# A nanobody against a Solirubrobacter KTSC domain-containing protein

Target, the KTSC domain-containing protein: MTTSTTSTRELAHRRNDGLDIRLLWDAETDRVRVALHDAKTGEGFEVEVGPGERALDVFHHPFAYAAFRDAARKRSREYAGAA

Starting nanobody (both chains are numbered sequentially): DVQLVESGGGVVQPGGSLRLSCVASGYPVSDAIMGWYRQAPGKEREKVAHILPNGGTDYADSAKGRFTISRDESKNTVYLQMNSLRPEDTAAYYCRALGLDYFRRYWGQGTLVTVSS

Folding the sequences together gives this model.
């Protein structure tokens, strides 16, 4: 996997009651994703913003979009390869 | 409606310079990730440079040290200053806007740069 932290740019960040939510853009792949970390449970997930989706909608509704993607709350390591 | 119009392309000798311009309408350039891409004949389109709303810039390795992306918000225009041009820089150059609200991509029609002796 060639995900490089040096090419990733944080476009927005919000924190709400233990949830840490970031909107990220990868300058090399031109992909946009939302990363959520829940400090209370130690769990998190990422949701890529797909064709036809509004990035701010995903950023504000990460759980809904994760559920729509057959979301894995940390159980599917294969999701990192499905991008 | 968002429109991007590139200009400034032309024919130049190796070692020469050109400045490309991209005039945007319908979207403020300060609210988008603005970028330049290029496509040489028979090749895939590739990144050249980006400028973020906060002014941060990113460059492809082939452009670093020779090309500078900048913008003028009062004219809603993005520039690519290209110095020390080489024959391998010959390509159609495209301006792109990536809007931050919807991450919708808008492309110009391109301006041709030919570097030849």

All structures and binding effects described here were predicted by computation, and none was measured.

## Side chains in CDR2 and CDR3

Round 1 made the change L98W in the binder's CDR3, which was predicted to diminish binding. Neither the starting design nor this variant had a reliable placement on the target, so no contact could explain why the bulky aromatic ring fared worse than leucine.

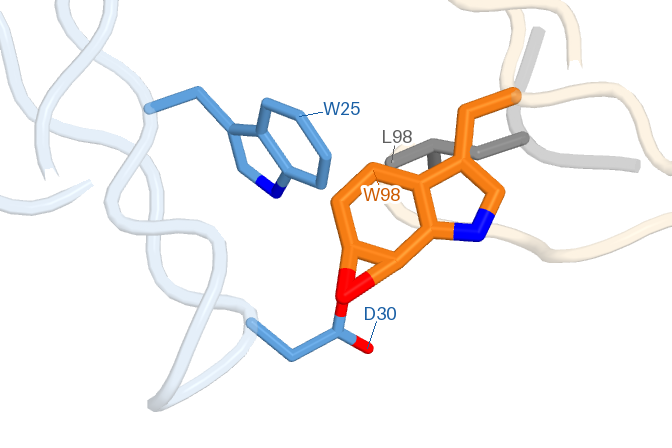
The binder's L98W change near target W25 and D30, with the old side chain gray, the new one orange and target residues blue. In every panel, a dashed line is a polar contact in that particular model; the text counts only contacts that most of the models share.

Round 2 paired L52A in CDR2 with R105P in CDR3, and predicted binding diminished. One change trimmed a hydrophobic side chain, while the other removed a positive charge and constrained the backbone. The binder's position remained uncertain, and the two effects could not be separated.

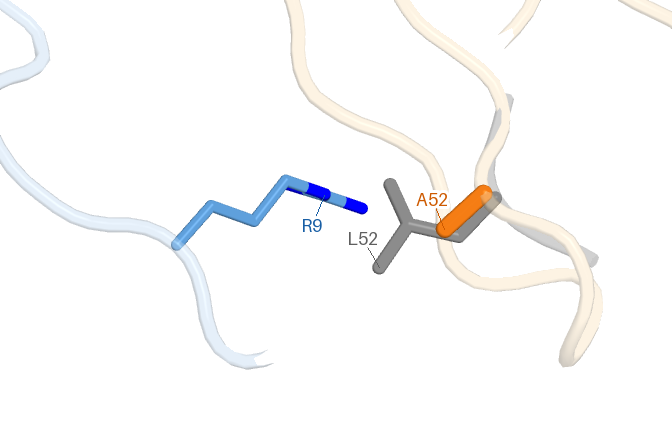
L52A near target R9, with the old binder overlaid on the new pose.

In round 3, L98T left predicted binding about the same. The smaller, polar threonine did not settle the binder onto a definite site, so its tolerance here said little about the interface.

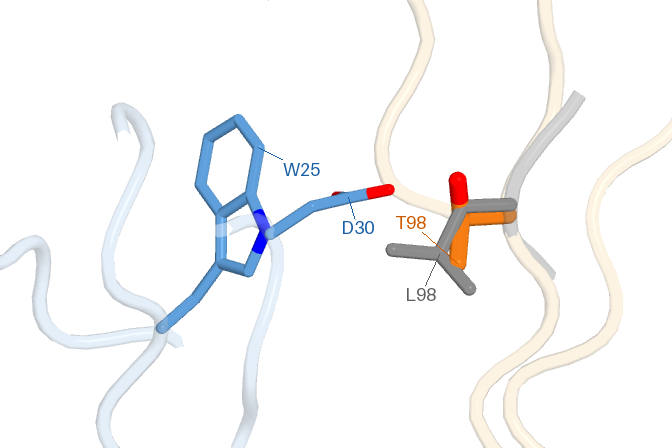
L98T with target W25 and D30.

Round 4 combined L52V and Y102Q, with little effect on predicted binding. Shortening the CDR2 leucine and exchanging a CDR3 ring for an amide still gave no dependable model of the complex.

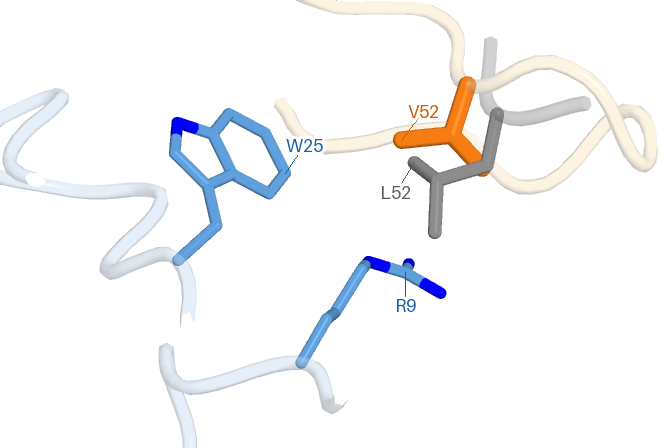
L52V with target R9 and W25.

L100D, in round 5, was predicted to diminish binding. It put a negative charge in place of a hydrophobic CDR3 side chain, but there were no trustworthy contacts to interpret. The starting design remained the current lead.

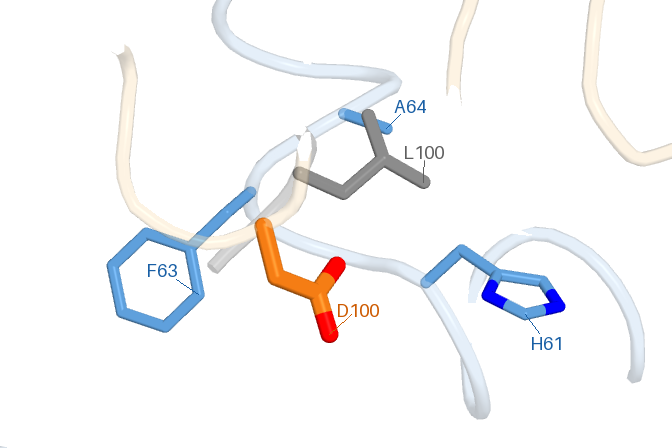
L100D near target H61, F63 and A64, with the old binder overlaid on the new pose.

## CDR3 positions 102 to 104

Round 6 introduced F103N, which was predicted to boost binding. The binder now took up a well-defined position, with N103 lying against target V49 and hydrogen bonding to the backbone of V49 and G50. Loops often expose backbone groups that an asparagine amide can pair with and a phenylalanine ring cannot, which probably helped anchor CDR3. This variant became the current lead.

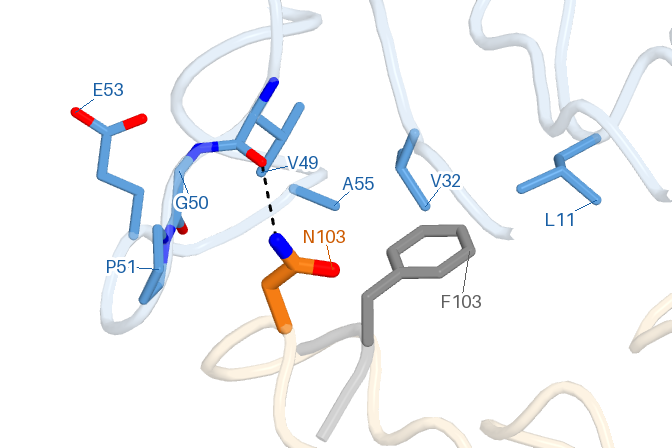
F103N among target L11, V32, V49, G50, P51, E53 and A55.

Next door, Y102N in round 7 gave a large boost in predicted binding and was also kept. The tyrosine had rested against target R54, whereas N102 formed a backbone-to-backbone hydrogen bond with target G52. Elsewhere, binder framework residue K47 gained a salt bridge to target E28. Because the new bond at 102 used the main chain, the likely benefit was a loop that could sit differently once the ring was gone.

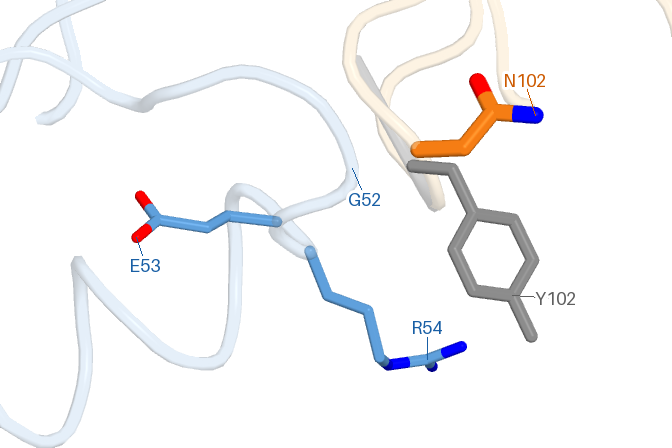
Y102N beside target G52, E53 and R54.

Round 8 tried N102D, and predicted binding held roughly steady. Aspartate has nearly the same shape as asparagine and preserved the backbone bond to target G52, suggesting that shape mattered more here than charge. The current lead retained N102.

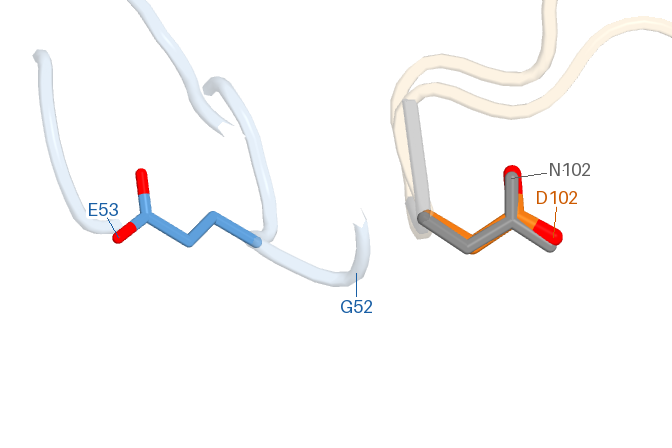
N102D beside target G52 and E53.

With R104Y in round 9, predicted binding was essentially unchanged. The arginine had made no persistent contact with the target, while the tyrosine leaned on target P51 and G52. Aromatic rings often sit well against proline, but this added contact brought no evident advantage, and R104 stayed.

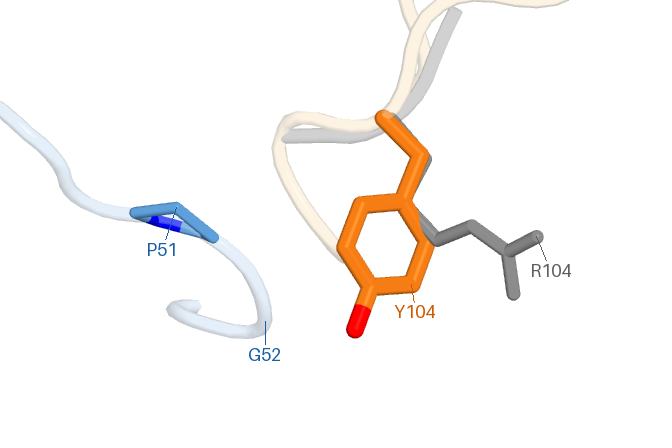
R104Y next to target P51 and G52.

## CDR3 positions 98 to 102

Round 10 made L100A and D101E together, and they were predicted to diminish binding sharply. In the current lead, L100 nestled against target L11 and A55 and shared a backbone hydrogen bond with A55, while D101 only grazed target E53 and R54. The variant could no longer be placed reliably. Losing leucine's hydrophobic contact was a plausible cause, although the longer acid at 101 may have contributed.

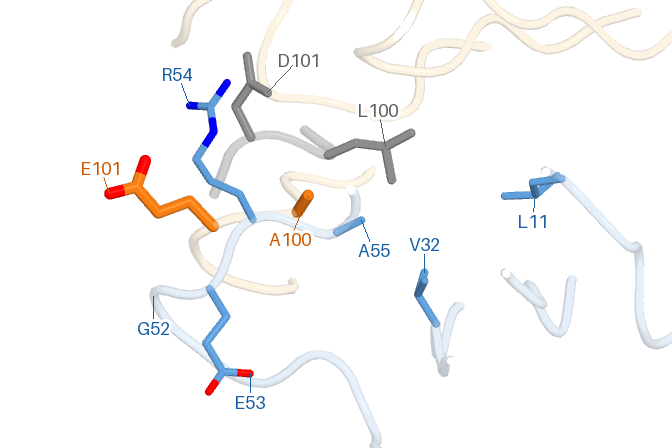
L100A and D101E with target L11, V32, G52, E53, R54 and A55.

In round 11, L98M greatly diminished predicted binding. Leucine had only brushed target W25, D30 and V32, and methionine made fuller contact with W25. However, binder L100 lost its side-chain contact with target A55, and the hydrogen bonds from binder N102 to target G52 and from binder N103 to target V49 disappeared. The longer side chain apparently gained its own contact by shifting the rest of the loop.

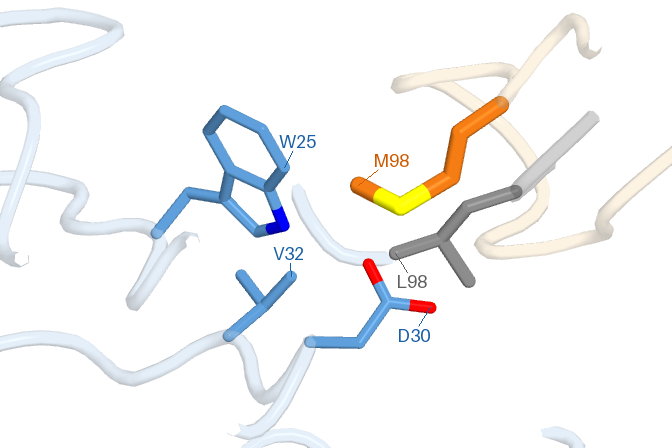
L98M facing target W25, D30 and V32.

L98N followed in round 12 and was also predicted to diminish binding substantially. With a polar amide replacing leucine's light contacts, the binder's placement became uncertain. Asparagine may have been a poor partner for the nonpolar surfaces of target W25 and V32.

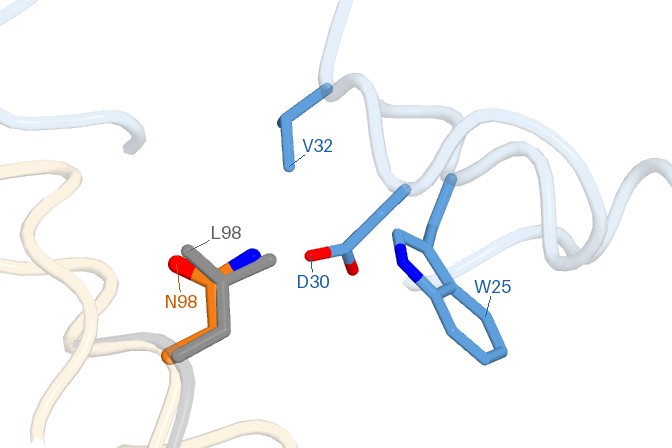
L98N with target W25, D30 and V32.

Round 13 tested L98F, and predicted binding fell steeply. The ring pressed against target W25, D30 and V32, where leucine had made only glancing contact, so the contacts alone did not explain the loss. Taken together, the variants suggested that this pose suited leucine's particular size and shape. Threonine had been tolerated only in the starting design, which had no settled pose to disturb.

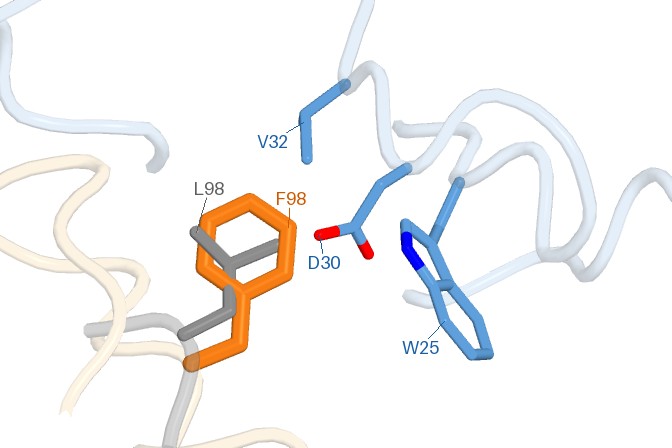
L98F against target W25, D30 and V32.

For L100F in round 14, the prediction was strongly diminished binding. Leucine's fit against target L11 and A55, along with its backbone bond, gave way to an unresolved pose. Phenylalanine is hydrophobic too, so its larger, rigid ring probably fitted the space poorly.

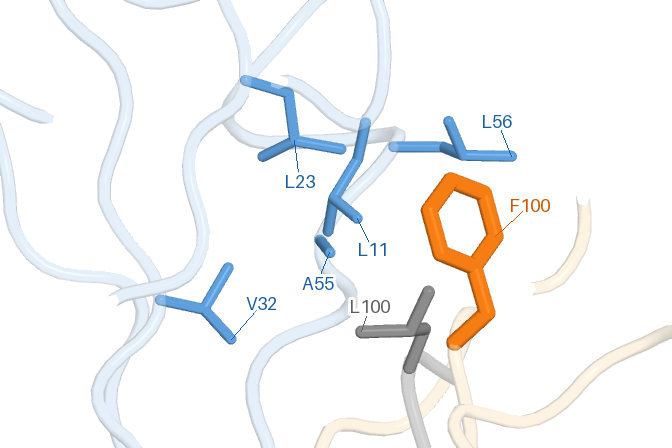
L100F among target L11, L23, V32, A55 and L56.

Round 15 brought N102V, which was predicted to diminish binding. Valine touched target G52 but no longer made the backbone bond to it. Binder N103 gained a backbone bond with target E53 while losing its close contact with G50. Valine branches next to the main chain and may have resisted the loop shape that asparagine and aspartate allowed. None of the changes in these six rounds was kept.

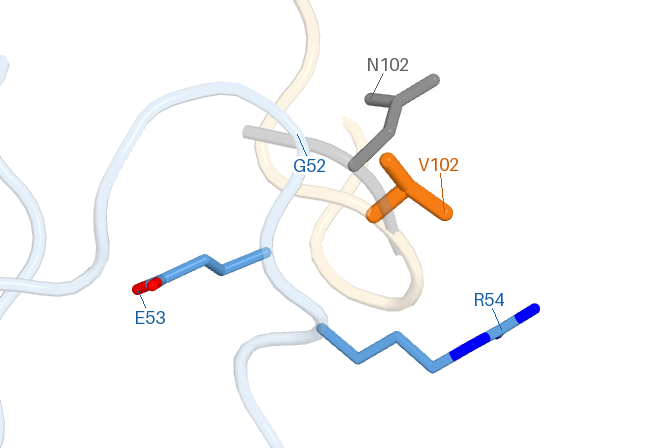
N102V beside target G52, E53 and R54.

## The binder near target R9 and L11

Round 16 combined D58V in CDR2 with G99V in CDR3, a pair predicted to boost binding. Binder D58 had formed a salt bridge with target R9, and V58 instead lay against that residue. Neither glycine nor valine at 99 made a lasting target contact, and binder N103 lost its close contact with target G50.

Exposed salt bridges can be worth little because water competes for both charges, and arginine offers a hydrocarbon stretch that valine can cover. V99 may also have stiffened CDR3. Neither change was tested alone, so the credit belonged to the pair, and both entered the current lead.

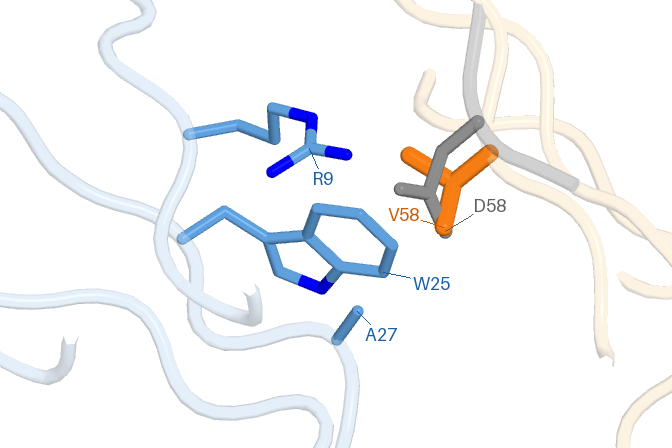
D58V with target R9, W25 and A27.

In round 17, L100V diminished predicted binding and was not kept. The shorter valine still reached target L11 but lost both the side-chain contact and the backbone bond with A55. Binder D101 took over the bond to A55 and touched target L56, while binder N102 lost its bond to target G52 and binder N103 its bond to G50. The loop seemed to have slipped along the target, suggesting that leucine's reach helped keep its neighbors aligned.

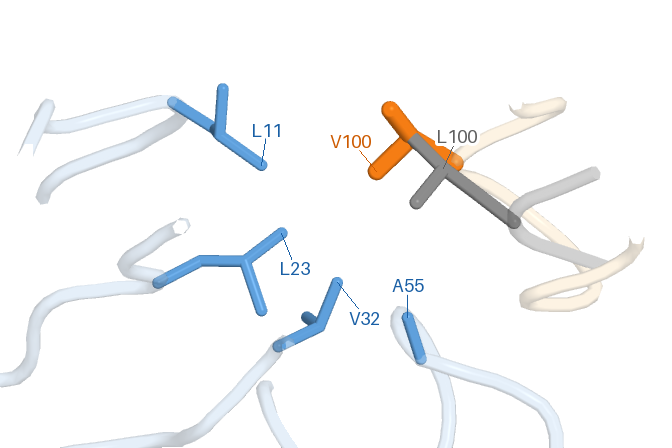
L100V among target L11, L23, V32 and A55.

## The assembled interface

The best design was the one from round 16, carrying D58V, G99V, Y102N and F103N. It was predicted to bind far better than the starting nanobody, with a well-defined modelled interface.

Final sequence: DVQLVESGGGVVQPGGSLRLSCVASGYPVSDAIMGWYRQAPGKEREKVAHILPNGGTVYADSAKGRFTISRDESKNTVYLQMNSLRPEDTAAYYCRALVLDNNRRYWGQGTLVTVSS

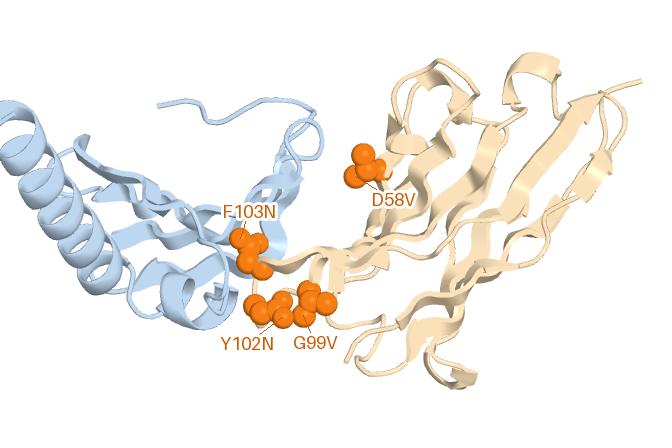
The final complex, with the target pale blue, the binder pale orange and the side chains that differ from the start shown as orange spheres.

The predictions favor a CDR3 that follows the target's backbone from V49 to A55. Binder position 100 favors leucine, which fits against target L11 and A55 and bonds to the A55 backbone. Position 102 favors asparagine or aspartate, which allow the backbone bond to target G52. Position 103 favors asparagine, for hydrogen bonds to the backbone of target V49 and G50.

The modelled interface also covers the target's strands and a neighboring loop. Binder I33 and L52 lie against target L11 and W25, with binder H50 also on W25, binder L52 and V58 on R9, and binder K47 on A27. Binder R96 and R105 form salt bridges with target D30, and R105 also bonds to its backbone. This suggests keeping nonpolar surface over L11 and W25 and positive charge near D30, although none of these binder residues was varied alone. Valines at binder positions 58 and 99 are favored as a pair.

The predictions argue against replacing binder L100 with a smaller, larger or charged residue, and against methionine, asparagine or aromatic rings in place of L98. They also disfavor tyrosine or valine at 102 and phenylalanine at 103. Extra contact at one residue is not favored when it costs CDR3 its hydrogen bonds to the target's backbone.